The target is a PepSY domain-containing protein from an unclassified member of the Caldilineaceae, and the sequence used here may be just one domain of it. Its site combines helical surface with neighboring loops, mixing nonpolar side chains with charges of both signs. The binder is an antibody Fv, numbered sequentially along each chain.

Target sequence: MDGLQAVVTAKKQALKYFSDEGIRRLGLEELRYDENKNRWHVTLNFDLYLEDMDIFEAQPRKTKNIIVNDENGELVAIEDGTLK

Starting heavy and light chains: VH: DVQLQESGPSLVKPSQTLSLTCSVTGDSVTRGAWSWIRKFPGNRLEYMGFVTKKGNSFYNPSLKSRISITRDTSKNQYYLDLNSVTTEDTATYYCANGLLYYWGQGTLVTVSA VL: DIVLTQSPATLSVTPGNSVSLSCRASQSVDMILHWYQQKSHESPRLLIKYAFIRESGIPSRFSGSGSGTDFTLSINSVETEDFGMYFCQQVSENGVTFGGGTKLEIK

Co-folded model of the target and the binder:
């Protein structure tokens, strides 16, 4: 897959994983390819609805690293994106 | 499982305050956000507002001068008050969780002289 | 406000046939669009979250697609219990709005 496809795939995986918590303002922070393992590392940032209800305007954003397989787009891992 | 149930009067006179209660079971009202939605005759849905996990309220701007959404944590309930109603406020009123994934059964409120 | 326009307003179908319901947004809502079913005398029932995620307990004949401004709810092989109203709903910084609905009725 190319980088655009990897970003779309990662966004869909994040939506699936966090749909019960509610995602808003889903954005791309960083995109990196791991040639050794043939994996895309897509760093996304977003708001979680339930965690941030009281501070909509100053909500702390979540940052997650979504790791997807290059060949089939399957989710490999979701990691804390603040600890690279 | 979270369950929501609306209660209150089915008939309100114009210029009065429409007051509804939503009873929440299966979760604490303090652990989430809670919404009010209404459906007019003709199947038009309108989001009215919500009360947050911390007890702050946010309202649809079209209603902001007339609406109040509050809660009572000891009763595990939250409330809708709509002031100065007219016949155009006749609708089925629903409570729902903040994400709108779970809805109450709805209660029809008719505003008539 | 973001206006959601659903079409057609009424869709008549013979059970066993497949249908597609349209929801168009006045501006991009990305993938943050949900679909609900409401039968007579019932509350709205969540079918699809985030354009494509089927809610638990929803039959696989229901599916959703689209992003940005154009969204589709598909029902393969409509069953008699599927008749009723269908609404799309968005959440954005501008608030929460619903589409005007599509009535699915027996032909």

Every structure and outcome described here is computed, and none is measured at the bench.

The starting Fv is the first working design. Its light-chain CDR-L2 lies against the target helix bearing Lys12, Leu15, Lys16 and Ser19, while heavy-chain CDR-H1 and CDR-H2 meet the target loop around Met53.

The first variant makes heavy-chain T52S in CDR-H2, where threonine packs on the target's Met53. The calculation shows no clear preference. Serine hydrogen-bonds to target Asp54 instead, perhaps offsetting the lost packing.

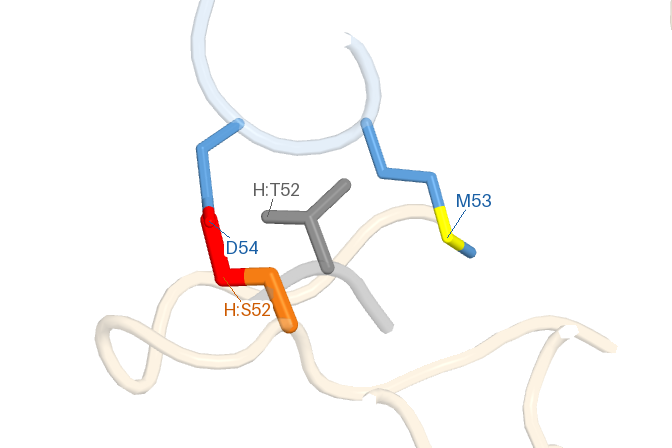
Heavy-chain T52S beside target Met53 and Asp54, with the old side chain gray, the new one orange and target residues blue. Dashes in these pictures mark polar contacts in a single prediction; the text follows the consensus of the predictions, so the two can differ.

Light-chain N94L replaces a CDR-L3 asparagine that has no steady target contact. The result is a predicted gain, and the variant becomes the working design. Leucine makes no steady contact in this model either, so the contacts do not explain the gain.

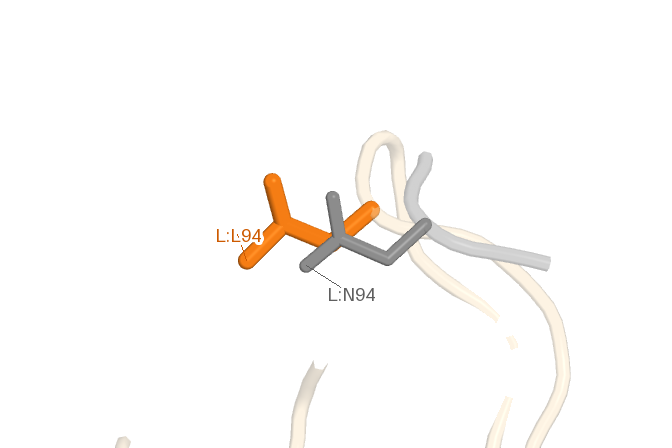
Light-chain N94L, with no target residue close enough to be drawn.

Heavy-chain Y101R is paired with light-chain Y50F. Tyr101 hydrogen-bonds to the backbone of target Ser19; Tyr50 bonds to that of target Ile23 and packs on Leu15, Ser19 and Ile23. The pair underperforms in silico and is dropped. Arginine forms a salt bridge with target Asp20 and phenylalanine keeps the packing, but both backbone bonds disappear. An exposed salt bridge may be poor compensation, though either change could be responsible.

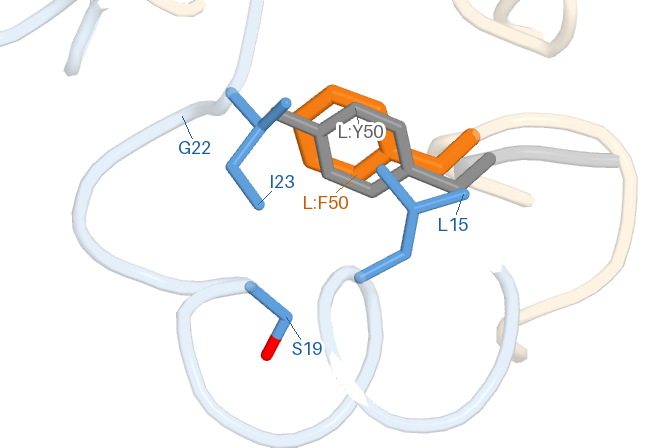
Light-chain Y50F with target Leu15, Ser19, Gly22 and Ile23.

Next come heavy-chain A33K and light-chain V91S. In the working design, Ala33 of CDR-H1 has no steady contact, and Val91 of CDR-L3 packs on target Arg24. The calculation favors this variant, and both changes are carried forward. Lysine packs on target Tyr49 and hydrogen-bonds to the backbones of Tyr49 and Glu51, a plausible benefit of a long side chain ending in a donor. Ser91 only grazes Arg24, but neighboring light-chain Ser92 gains a backbone-to-backbone bond with target Arg25, so either change may contribute.

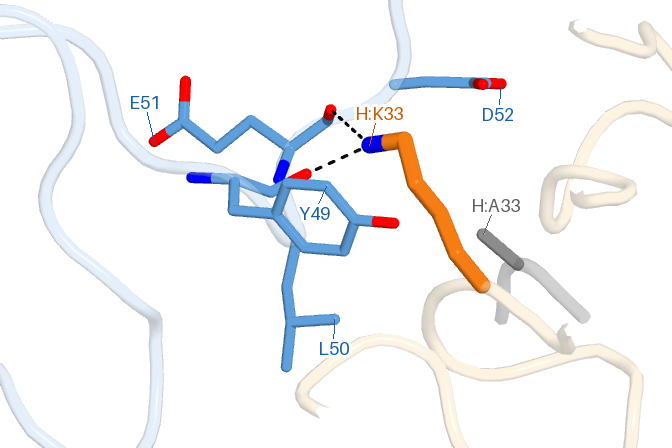
Heavy-chain A33K with target Tyr49, Leu50, Glu51 and Asp52.

Light-chain S92D and E93D alter that same Ser92 and the adjacent glutamate, which packs on target Arg25. Together they are expected to help, and they join the working design. Asp92 bonds to target Arg24 through its backbone and to the backbone of Arg25 through its side chain, while Asp93 makes little contact. A short acidic side chain seems suited to this basic loop, although the two effects are not separated.

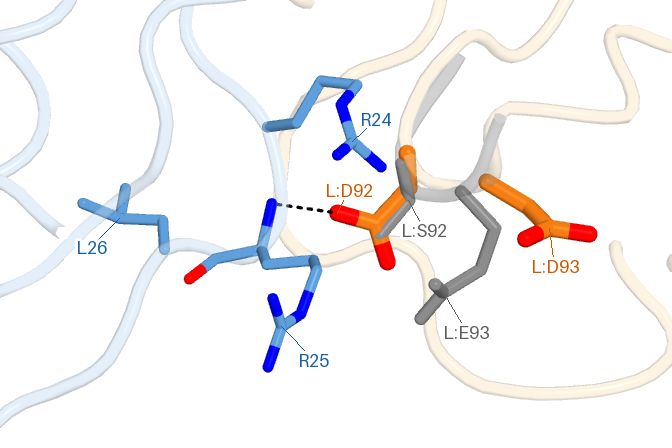
Light-chain S92D and E93D with target Arg24, Arg25 and Leu26.

Heavy-chain K33A and light-chain S91V restore the starting residues, replacing the lysine on target Tyr49 and the serine that grazes Arg24. A large predicted loss follows, and the reversal is rejected. Alanine merely brushes target Leu50, valine finds no steady partner, and light-chain Asp92 loses its bond to Arg24. A new salt bridge from light-chain Asp93 to Arg24 apparently cannot make up the difference.

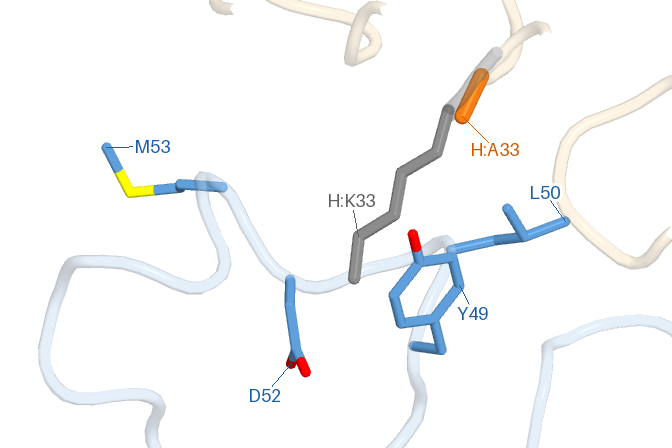
Heavy-chain K33A with target Tyr49, Leu50, Asp52 and Met53.

Another variant combines heavy-chain K54S with light-chain V96H. Lys54 hardly reaches target Asp54, and Val96 has no steady contact. The prediction is essentially unchanged, so the working design stays. Serine hydrogen-bonds to target Asp52, and histidine both bonds to and packs on target Tyr49. These polar contacts may only repay the cost of displacing water.

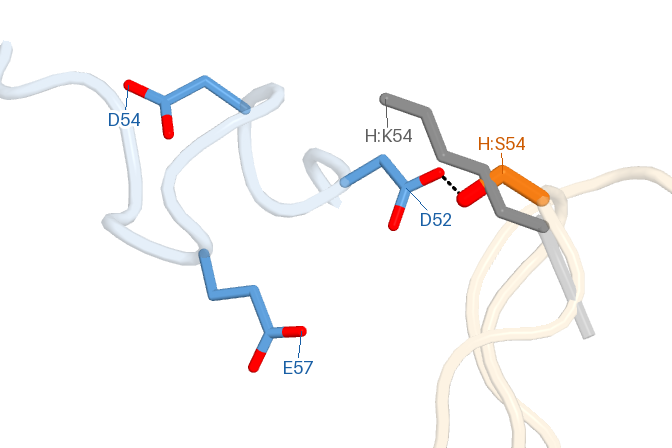
Heavy-chain K54S with target Asp52, Asp54 and Glu57.

Heavy-chain K54S alone removes the same glancing contact with target Asp54. It performs about equally in silico and is not kept. Serine now bonds to Asp54 rather than Asp52, and the switch of partners suggests that neither bond is an anchor.

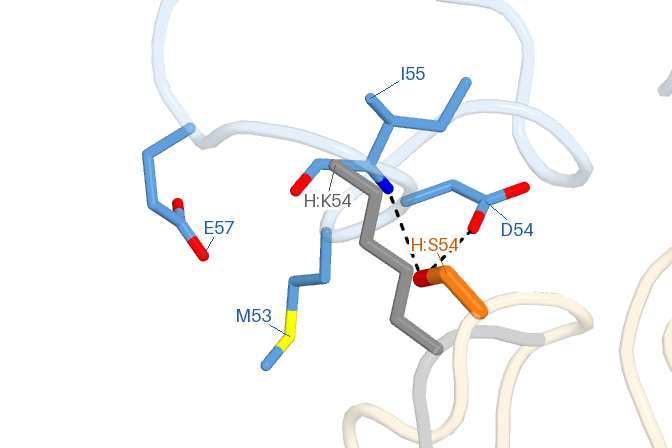
Heavy-chain K54S with target Met53, Asp54, Ile55 and Glu57.

Heavy-chain T52S is then joined with light-chain V96H. Thr52 now only skims target Met53, and Val96 has no steady partner. Neither gain nor loss is predicted, and the pair is set aside. Serine bonds to target Asp52 and histidine packs on target Tyr49, to no evident benefit.

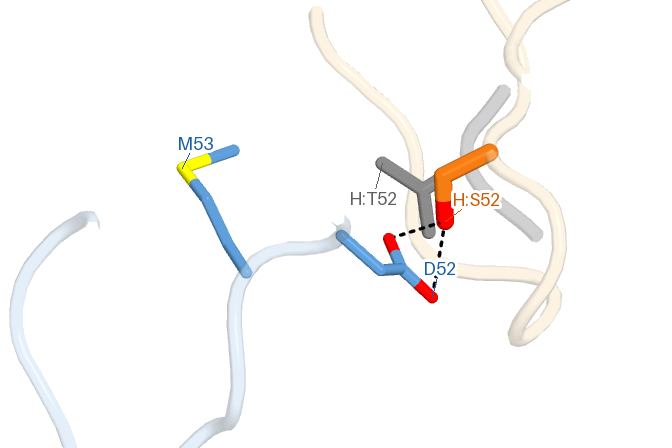
Heavy-chain T52S with target Asp52 and Met53.

Heavy-chain G32N and T52S replace residues that lightly touch target Leu50 and Met53, respectively. This variant is disfavored by the calculation and discarded. Asparagine adds little, while Ser52 and heavy-chain Asn56 bond to target Asp52. Across the interface, light-chain Tyr50 loses its packing on target Ser19, and light-chain Leu94 loses the packing it has by now acquired on target Arg24 and Tyr49. The Fv may be shifting toward the acidic loop at the expense of better contacts.

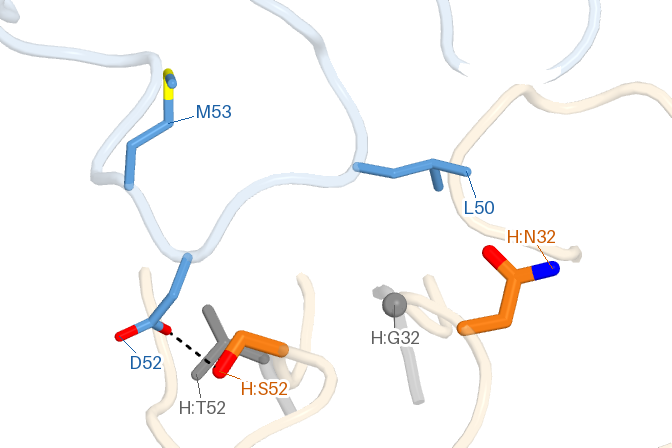
Heavy-chain T52S and G32N with target Leu50, Asp52 and Met53.

Heavy-chain K33Y and light-chain D92S change the lysine bonded to the backbone of target Tyr49 and the aspartate bonded to target Arg24 and Arg25. The combination is expected to hurt and is not adopted. Tyrosine packs on target Tyr49 and Ile55 without the hydrogen bond, and serine retains only a backbone-to-backbone bond with Arg25. Added aromatic packing seems not to replace the lost polar contacts.

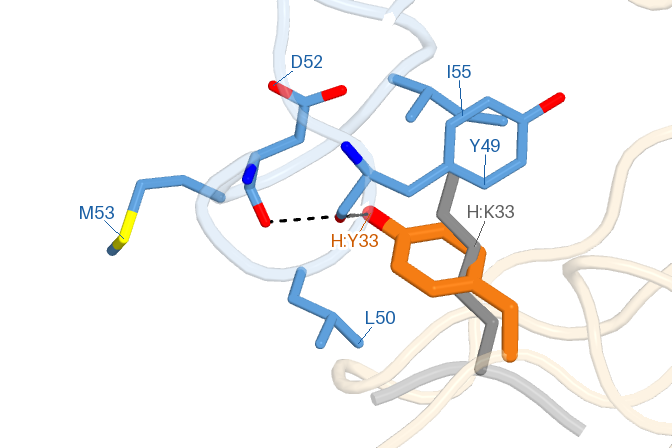
Heavy-chain K33Y with target Tyr49, Leu50, Asp52, Met53 and Ile55.

Light-chain V96H, on its own, replaces the valine that lacks a steady target contact. The calculation rates it about level, and valine stays. Histidine bonds to and packs on target Tyr49, yet as in both paired variants, the extra contact brings no clear advantage.

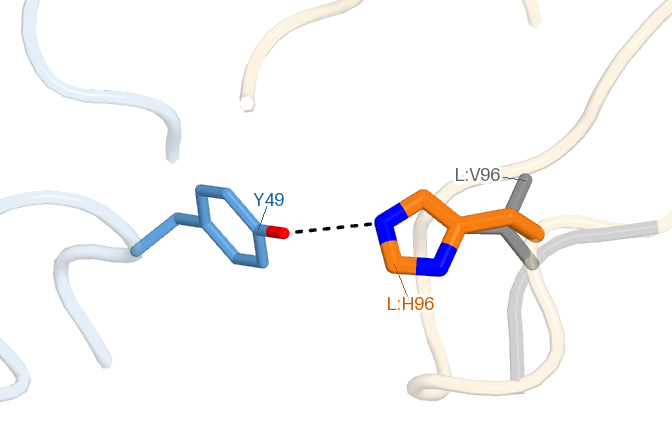
Light-chain V96H with target Tyr49.

Light-chain Y50R and L94F are made together. Tyr50 packs on target Leu15, Ser19 and Gly22 and bonds to the backbone of Ile23, while Leu94 rests on target Arg24 and Tyr49. The variant underperforms badly in silico and is rejected. No reliable binding arrangement emerges, so its contacts cannot be read. A charge beside Leu15 or a bulkier ring at position 94 could each be disruptive.

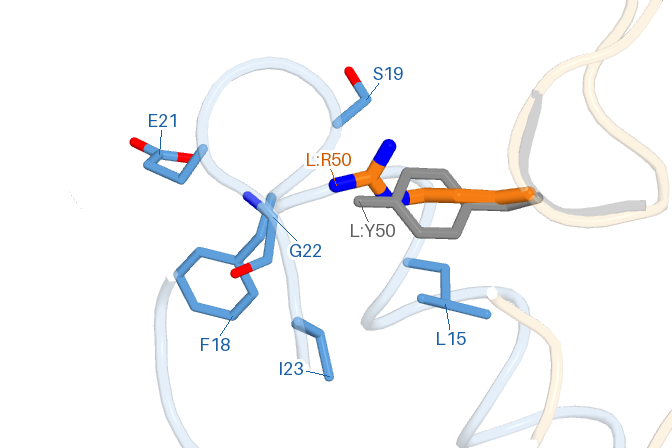
Light-chain Y50R with target Leu15, Phe18, Ser19, Glu21, Gly22 and Ile23.

Heavy-chain L99Y accompanies light-chain D30E. Leu99 of CDR-H3 packs among target Asp20, Glu21, Tyr49 and Leu50; Asp30 of CDR-L1 packs on target Lys11 and Leu26 and forms a salt bridge with Lys11. The outcome is a predicted loss, and neither change is kept. Tyrosine packs only on Glu21, glutamate retains just the salt bridge, and heavy-chain Tyr101 loses its bond to target Ser19. The larger side chains probably fit less snugly.

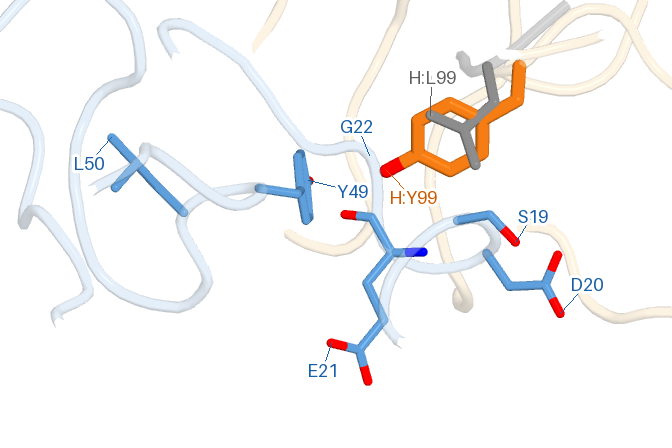
Heavy-chain L99Y with target Ser19, Asp20, Glu21, Gly22, Tyr49 and Leu50.

Heavy-chain K33R and light-chain D92T revisit the residues that bond to target Tyr49 and to Arg24 and Arg25. The calculation strongly disfavors them, leaving the working design intact. Arginine still packs on Tyr49 but loses the backbone bond and brings its positive charge close to target Arg24. Threonine scarcely meets Arg24, and heavy-chain Leu99 loses much of its packing. Charge repulsion and lost hydrogen bonds may both contribute.

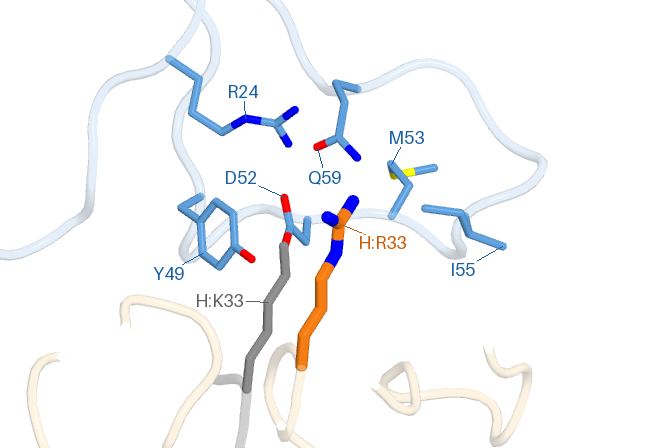
Heavy-chain K33R with target Arg24, Tyr49, Asp52, Met53, Ile55 and Gln59.

Heavy-chain T52S is tested alone in the current working design, where threonine skims target Met53. Here it is expected to hurt, and threonine stays. Serine bonds to target Asp52, but light-chain Leu94 again leaves target Arg24 and Tyr49, and heavy-chain Leu99 leaves target Glu21. The same shift can thus occur without G32N. Since T52S is neutral in the starting design and alongside V96H, its cost seems to depend on context.

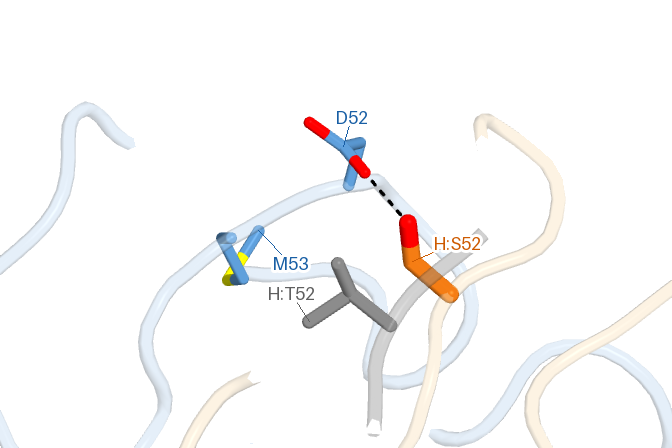
Heavy-chain T52S with target Asp52 and Met53.

Light-chain F52S and I53D alter CDR-L2, where phenylalanine packs on target Lys12 and Lys16 and isoleucine on target Leu15 and Lys16. The predicted loss is large, and both are discarded. Serine makes only slight contact with Lys12, aspartate forms a salt bridge with it, and light-chain Lys49 and Tyr50 lose their packing on target Ser19. Despite its positive charge, this helix appears to prefer nonpolar partners for Leu15 and the hydrocarbon stems of its lysines.

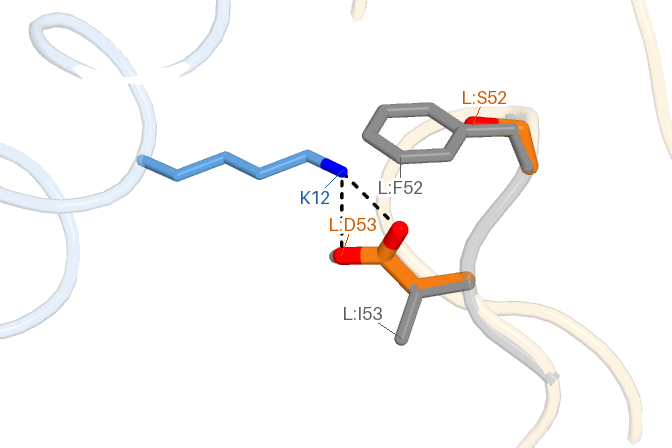
Light-chain I53D and F52S with target Lys12, the old binder laid onto the new pose.

The best design overall carries heavy-chain A33K and light-chain V91S, S92D, E93D and N94L. It far outperforms the starting Fv in silico, and its interface is predicted with confidence.

Final heavy and light chains: VH: DVQLQESGPSLVKPSQTLSLTCSVTGDSVTRGKWSWIRKFPGNRLEYMGFVTKKGNSFYNPSLKSRISITRDTSKNQYYLDLNSVTTEDTATYYCANGLLYYWGQGTLVTVSA VL: DIVLTQSPATLSVTPGNSVSLSCRASQSVDMILHWYQQKSHESPRLLIKYAFIRESGIPSRFSGSGSGTDFTLSINSVETEDFGMYFCQQSDDLGVTFGGGTKLEIK

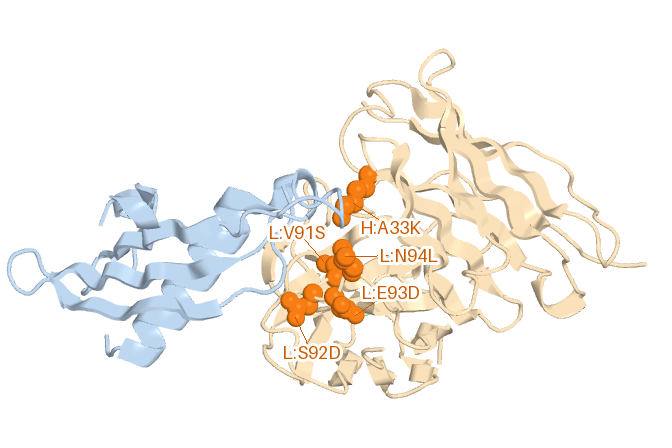
The whole final complex, with the target pale blue, the binder pale orange and side chains that differ from the start as orange spheres.

Although most changes are tested in pairs, the predictions favor a consistent pattern. The target helix from Lys11 to Ser19 wants nonpolar cover from light-chain Met31, Phe52 and Ile53, with light-chain Asp30 beside Lys11. Tyrosines at light-chain 50 and heavy-chain 101 supply hydrogen bonds to the target backbone at Ile23 and Ser19. The target's Arg24 and Arg25 suit an aspartate at light-chain 92, with serine at 91 and aspartate at 93. Around target Tyr49, the favored arrangement is a lysine at heavy-chain 33 reaching the backbone, plus leucines at heavy-chain 99 and light-chain 94.

The calculations argue against trading packing or backbone bonds for salt bridges, replacing those leucines with aromatic rings, or placing an arginine near target Arg24. Extra hydrogen bonds to target Asp52 and Asp54 bring no predicted benefit, and they sometimes come with the loss of packing around Tyr49.